Student: The target is a cupin from Enterobacterales: MYRDIYFFDGRSVIRNFQDEYDNLVTFGFMVKGKYRWLAETTEHFRIYSGEAYFIIEGKRTLVQSGDEIIVPKNLTFEVEVTEHLDYRCFYD

The starting nanobody, numbered sequentially, is: QVQLQESGGGLVQAGGSLRLSCAASGGTDSIDEMAWFRQAPGKAREFAAGISGDGGYTDYEDSVKGRFTISRDNAKNTMYLQMNSLKPEDTAVYYCAAAIWNIPYQRNRAELYDYWGKGTQVTVSS

Here is the predicted structure of the unmutated complex.
Amino acid sequence: MYRDIYFFDGRSVIRNFQDEYDNLVTFGFMVKGKYRWLAETTEHFRIYSGEAYFIIEGKRTLVQSGDEIIVPKNLTFEVEVTEHLDYRCFYD
Amino acid sequence: QVQLQESGGGLVQAGGSLRLSCAASGGTDSIDEMAWFRQAPGKAREFAAGISGDGGYTDYEDSVKGRFTISRDNAKNTMYLQMNSLKPEDTAVYYCAAAIWNIPYQRNRAELYDYWGKGTQVTVSS
């Protein structure tokens, strides 16, 4: 079920859904740019299209279409988007 | 190295106004998000207001909405906080904060900011 859409300052957007078990699923999009987020729960990113570097605890990891990356809870992390990033995010 | 210097604090009677300034220097081309946080005696530091890099998006703590206005002048690398209708509860040290990253979602979280000023005291008497 579609829950909401959140426009930030025009550089990213998220669309939140609930699956059949009432779990949050995020369909997200970030334009080319540099972003900082806080993972309050473990976040599972699945990249649909685009290209970015995730910086988690100082380690830079390239992600592209079809890749998956996990951000542990209670961490700030950075995303350097080099090609507009379309992704899905799942939460523990 | 980015350095932040607050000014404009002082003593004011309830109902009065103050304008705080935060001048940024050193590597300012990389600054994106800026914000004001405040810390009252014996309390945790709390978010007051934040502003995006281009100035187009602002966010306010509920207790200051309608009374405080954040703005920035990127040509001068300076952020401002206009504080009107001041109350004794607004008494705090006010800190300027800046980040080199966009903070789309959690602008009110202090741990997401890279640089901090030393603070300026605002005291509102009854």

Tutor: All structures and binding effects here are computed and would need confirming by experiment.

Student: The first candidate combines W101Q, E111H and D114Y in the binder's CDR3. Trp101 lies against target Lys34, Tyr35, Arg36, Glu78 and Glu80, Glu111 grazes Leu38 and Thr76, and Asp114 forms a salt bridge with Arg36. Is it predicted to bind worse?

Tutor: Yes, far worse, with no reliable pose. Losing a broad ring and a charge pair could both matter, but their effects can't be separated. The start remains our reference.

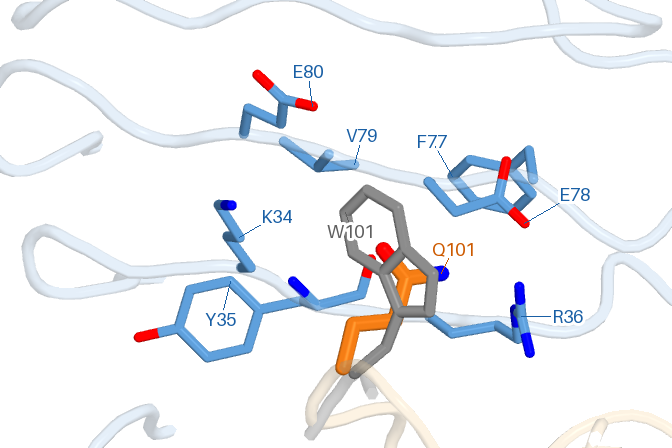
W101Q laid onto the earlier pose near target Lys34, Tyr35, Arg36, Glu78 and Glu80, with the old side chain gray, the new orange and target residues blue. Throughout, dashed lines are the polar contacts of just the one model drawn; the text goes by what most predictions agree on, which may be fewer bonds.

Student: Pro104 nestles against target Phe8, Tyr35 and Trp37. Could P104V cost some predicted grip?

Tutor: Yes, the grip loosens. Valine misses Trp37, and binder Asn102 loses its hydrogen bond to target Asp9, though other contacts form there. Proline's rigid ring may suit this aromatic patch.

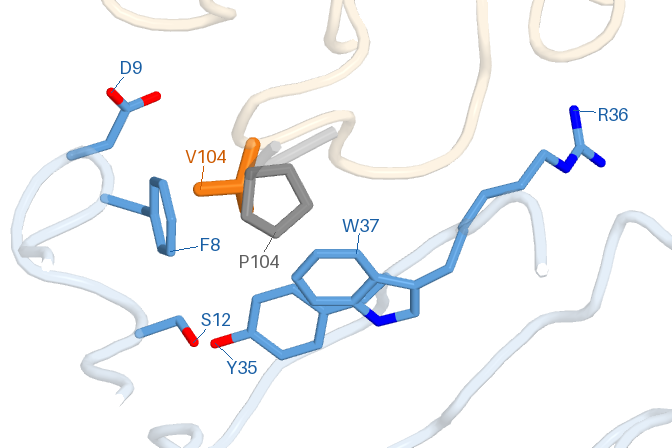
P104V beside target Phe8, Tyr35 and Trp37.

Student: Tyr113 only brushes target Arg36. Is Y113T expected to bind worse than the reference?

Tutor: Yes, far worse, and no dependable pose emerges. Its contacts don't explain that; perhaps the tyrosine supports CDR3's shape.

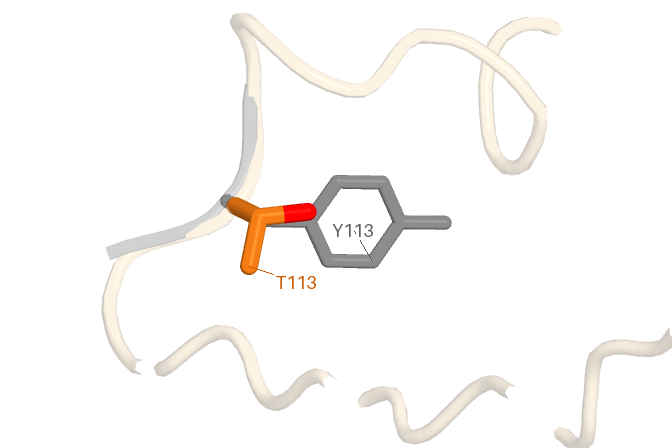
Y113T, with no target residue close enough to draw.

Student: Arg109 touches target Leu38 and pairs with Glu40. Will R109K bind worse in the model?

Tutor: No, better, so it becomes the reference. Lysine keeps both interactions, while binder Tyr57 gains a backbone hydrogen bond to target Gly10 and Pro104 reaches Ser12. A small shift in fit may be responsible.

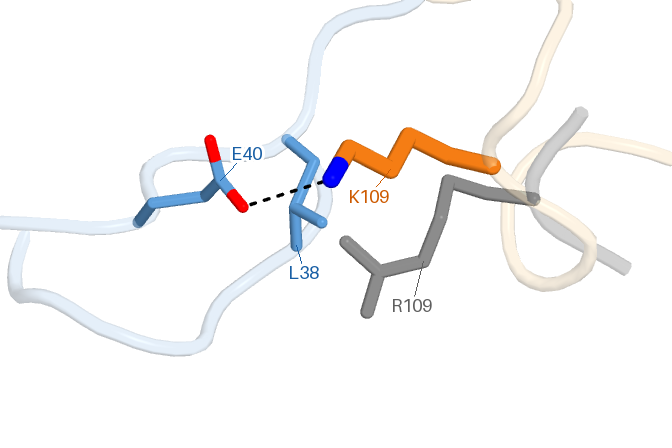
R109K with target Leu38 and Glu40.

Student: Could D114G, at the aspartate paired with target Arg36, weaken the modelled hold?

Tutor: Yes, greatly. Glycine hardly meets Arg36 and cannot balance its charge, so that salt bridge appears important.

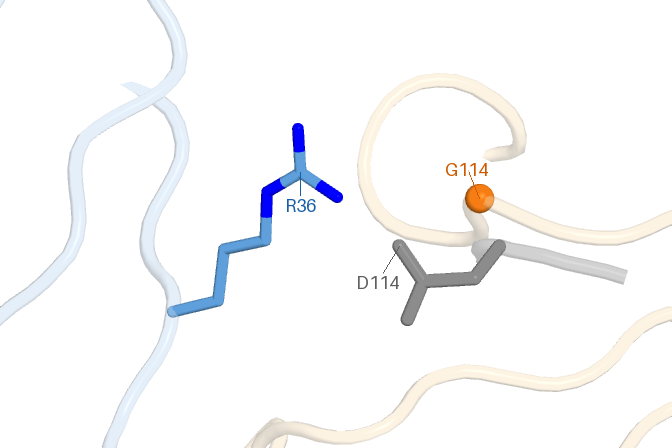
D114G near target Arg36.

Student: Ser52, in CDR2, has no lasting target contact. Is S52G a poorer predicted binder than the reference?

Tutor: Yes, poorer. Glycine makes no steady contact either, and the binder's contacts with target Gly10 and Ser12 disappear. Added flexibility may unsettle the loop.

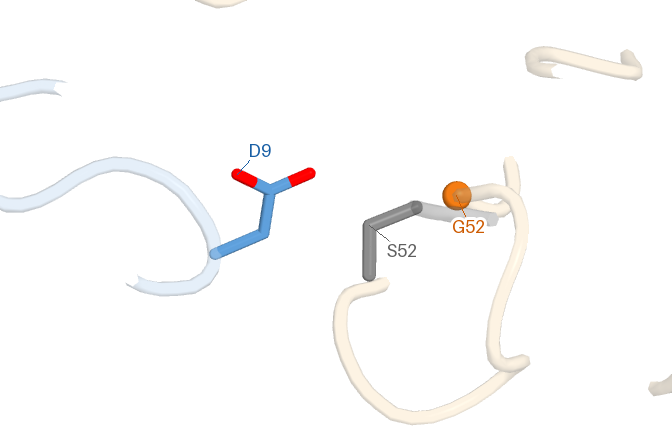
S52G near target Asp9.

Student: W101L replaces the ring spanning target Lys34 to Arg36, Glu78 and Glu80. Is binding expected to suffer?

Tutor: Yes, it is worse. Leucine keeps the other neighbours but falls short of Glu80, suggesting that this surface needs breadth as well as hydrophobicity.

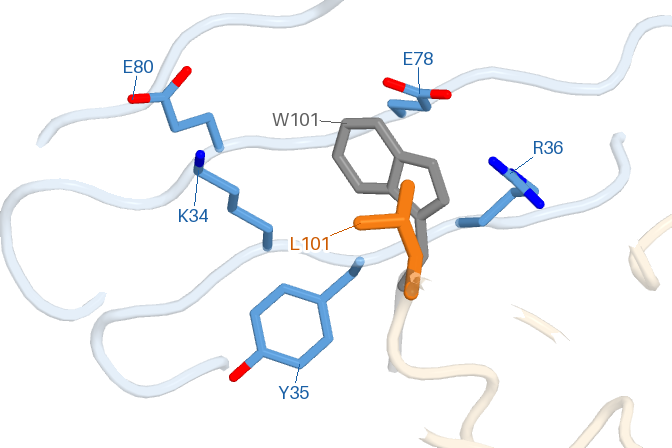
W101L among target Lys34, Tyr35, Arg36, Glu78 and Glu80.

Student: Leu112 rests against target Arg36, Trp37, Leu38 and Thr76, and its backbone hydrogen-bonds to Arg36. Might L112P loosen the computed grip?

Tutor: Yes, severely. The hydrogen bond survives, but proline touches only Arg36. Leucine's reach is probably what is missed.

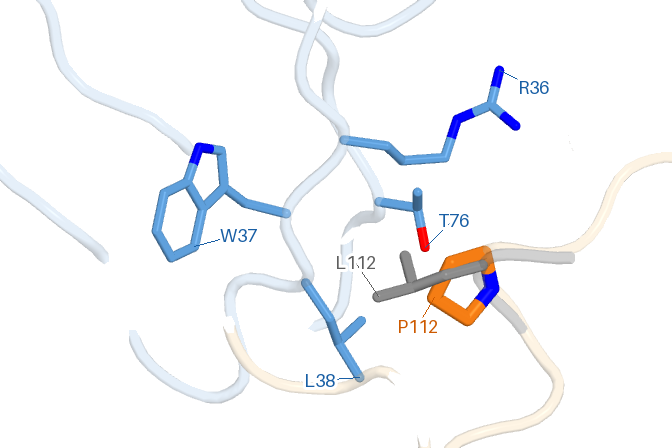
L112P with target Arg36, Trp37, Leu38 and Thr76.

Student: Next come Y57F, L112S and D114E. Tyr57 contacts target Asp9 and hydrogen-bonds to Gly10, while Leu112 and Asp114 both hold Arg36. Is this candidate predicted to trail the reference?

Tutor: Yes, by far, with no trustworthy pose. It removes a hydroxyl, shrinks a hydrophobic side chain and lengthens an acid, and any of these could contribute.

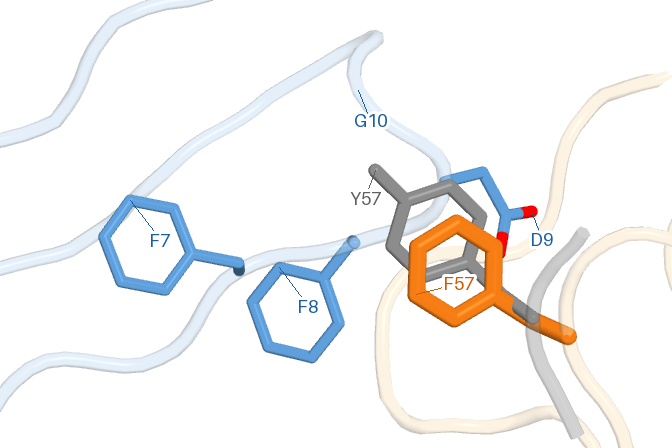
Y57F near target Phe8, Asp9 and Gly10.

Student: L112I puts an isomer in place of the leucine touching target Arg36 to Leu38 and Thr76. Is it modelled to bind worse?

Tutor: Yes, much worse. Like proline, isoleucine keeps the backbone bond but loses Trp37, Leu38 and Thr76. Shape seems decisive, since isoleucine branches closer to the backbone.

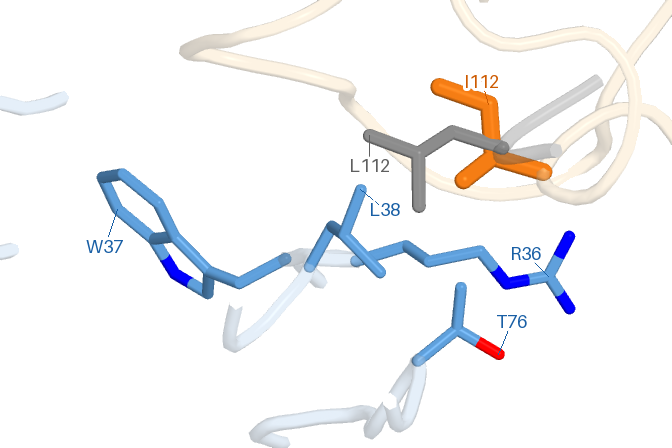
L112I with target Arg36, Trp37, Leu38 and Thr76.

Student: Arg107 skims target Asp9, Lys109 meets Leu38 and Glu40, and Leu112 sits by Arg36 to Leu38 and Thr76. Could R107T, K109E and L112F together cost predicted grip?

Tutor: Yes, a great deal, and the pose becomes uncertain. Glu109 might repel target Glu40 and phenylalanine might fit badly, but neither is tested alone.

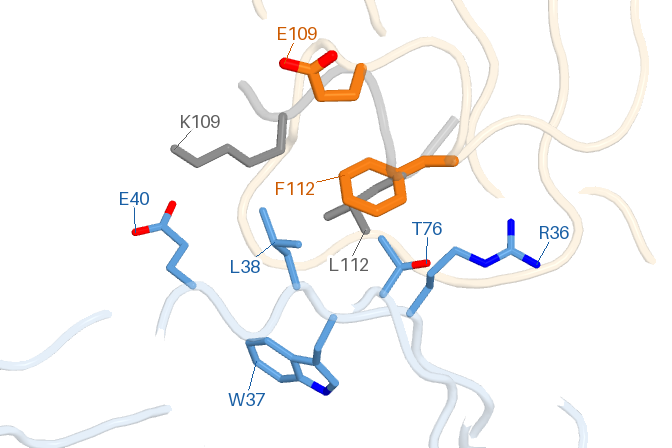
L112F and K109E near target Arg36, Trp37, Leu38, Glu40 and Thr76.

Student: Asn102 touches target Tyr35 and pairs backbone to backbone with Lys34 and Arg36. Is N102L computed to be weaker than the reference?

Tutor: Yes, weaker. Leucine keeps the pairing and adds contact with target Arg11 and Lys34, but the binder loses Gly10 and Ser12. A small polar side chain may suit these charged surroundings better.

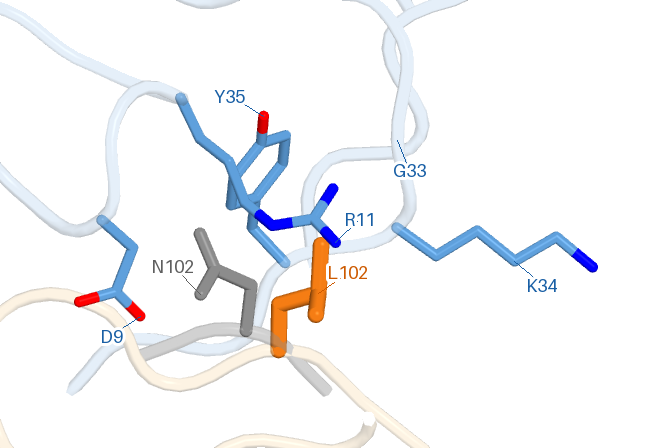
N102L near target Asp9, Arg11, Lys34 and Tyr35.

Student: Asp54, in CDR2, has no steady partner on the target. Should we expect D54Y to bind worse?

Tutor: No, better, and it is the new reference. Tyrosine lies against target Asp9 and Arg11, and binder Ser52 now hydrogen-bonds to both, although Tyr57 leaves Gly10. The ring probably adds useful surface while removing a negative charge near Asp9.

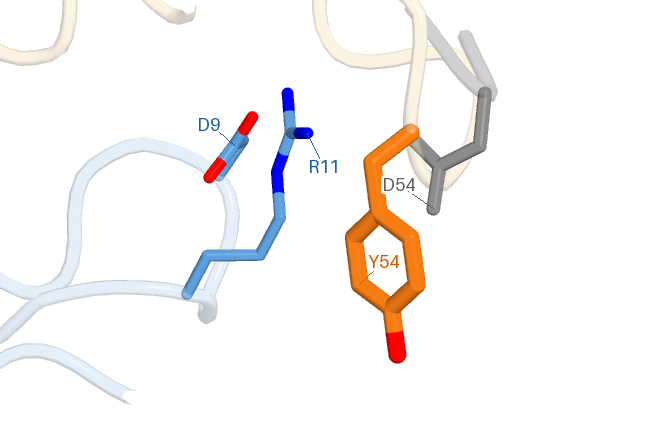
D54Y against target Asp9 and Arg11.

Student: Ala99 grazes target Arg36, Tyr105 leans on Phe8 and Trp37, and Lys109 pairs with Glu40. Could A99S, Y105D and K109R weaken the modelled hold?

Tutor: No, it tightens, and all three carry forward. Each new residue keeps those same partners, so the contacts don't explain the gain, and no single mutation can take the credit.

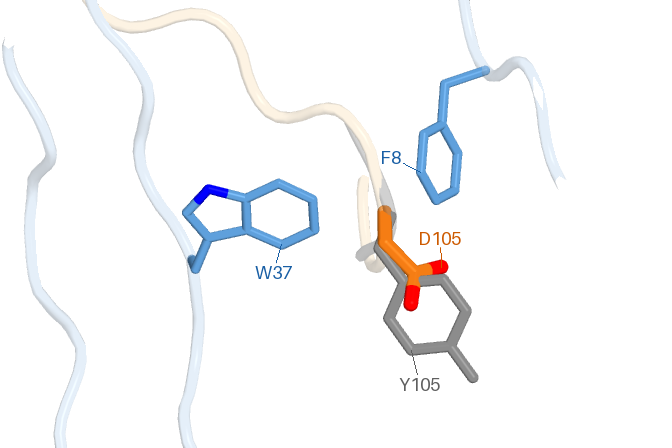
Y105D beside target Phe8 and Trp37.

Student: Now D32Y, G53Q and W101L. Asp32, in CDR1, forms a salt bridge with target Arg11, Gly53 brushes it, and Trp101 stretches from Lys34 to Glu80. Is predicted binding below the reference's?

Tutor: Yes, far below. Tyr32 and Gln53 only skim Arg11, binder Ser52 loses its bond to it, and Leu101 again misses Glu80. W101L already hurts alone, and disturbing the Arg11 contacts probably adds to that.

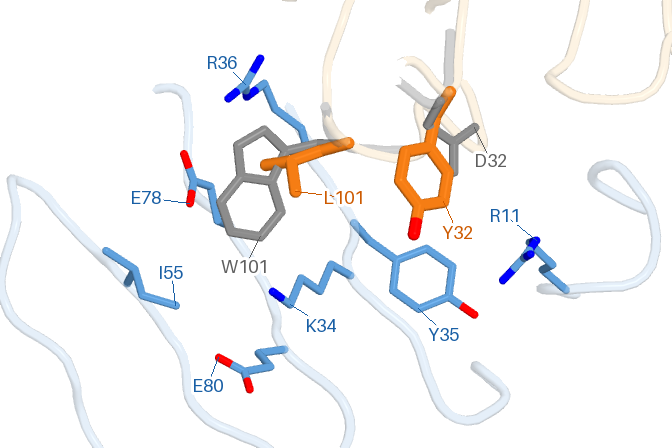
W101L and D32Y near target Arg11, Lys34, Arg36 and Glu80.

Student: In this reference, Pro104 still meets target Phe8, Tyr35 and Trp37. Is P104V expected to bind worse here?

Tutor: Yes, worse. This time valine keeps all of them and adds Ser12, so losing Trp37 cannot explain both results. Proline's constraint on the backbone is the likelier common factor.

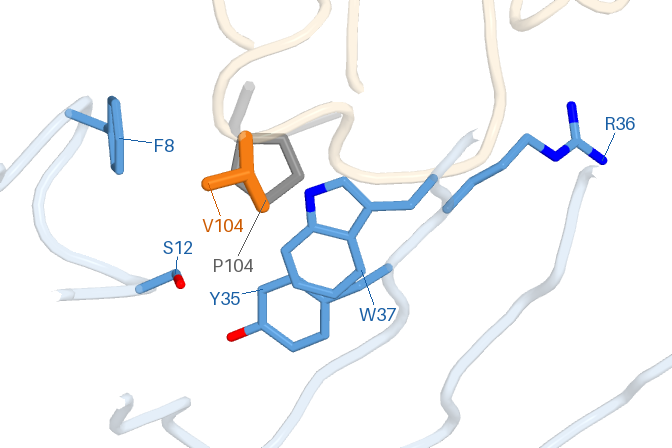
P104V with target Phe8, Ser12, Tyr35 and Trp37.

Student: Asp32 pairs with target Arg11, Arg107 skims Asp9, and Arg109 pairs with Glu40. Could D32Y, R107Q and R109G cost computed grip?

Tutor: Yes, heavily. Tyr32 moves to target Lys34, Gln107 grazes Leu38, and Gly109 has no steady contact. The lost salt bridges are a plausible cause, though their shares are unknown.

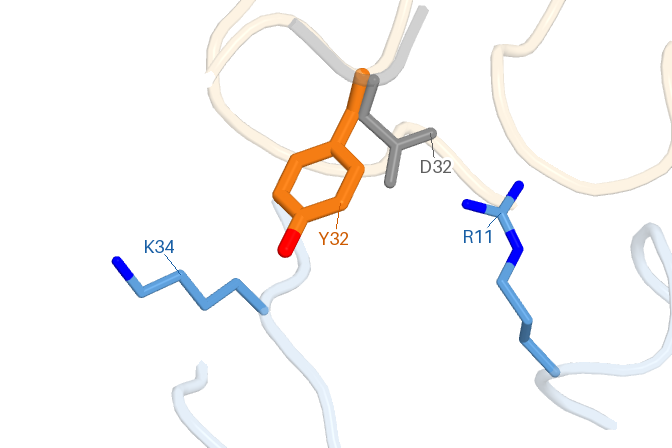
D32Y near target Arg11 and Lys34.

Student: Which design is best overall?

Tutor: The one carrying D54Y, A99S and Y105D, with position 109 back to arginine. It has a confidently modelled interface and is predicted to bind far better than the start: QVQLQESGGGLVQAGGSLRLSCAASGGTDSIDEMAWFRQAPGKAREFAAGISGYGGYTDYEDSVKGRFTISRDNAKNTMYLQMNSLKPEDTAVYYCAASIWNIPDQRNRAELYDYWGKGTQVTVSS

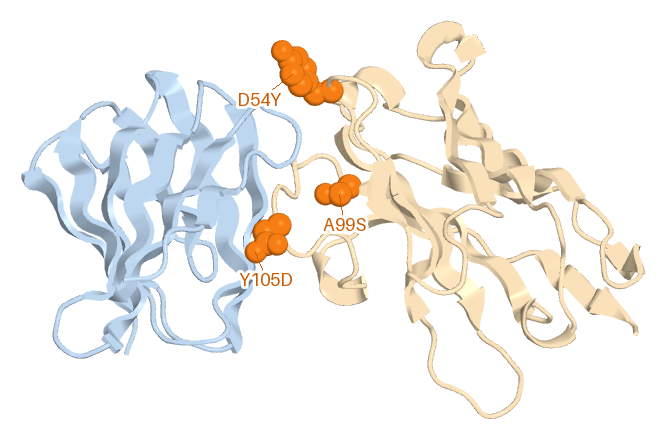
The final complex, with the target pale blue, the binder pale orange and side chains that differ from the start as orange spheres.

Student: What does this target want from a binder?

Tutor: The predictions favor a CDR3 lying along the target's Lys34 to Leu38 strand. That means a broad tryptophan at 101, a small polar asparagine at 102 with its backbone paired to the strand, a rigid proline at 104 against the aromatic patch, and leucine at 112.

They also favor complementary charges: binder Asp114 for target Arg36, Asp32 for Arg11, and lysine or arginine at 109 for Glu40, though the evidence for the last two comes from combined mutations. In CDR2, Tyr54 and Ser52 engage target Asp9 and Arg11.

They argue against removing those charge pairs, shrinking Trp101, or replacing Pro104 or Leu112, even with similar hydrophobic residues. Tyr113 is also best kept, although it hardly reaches the target.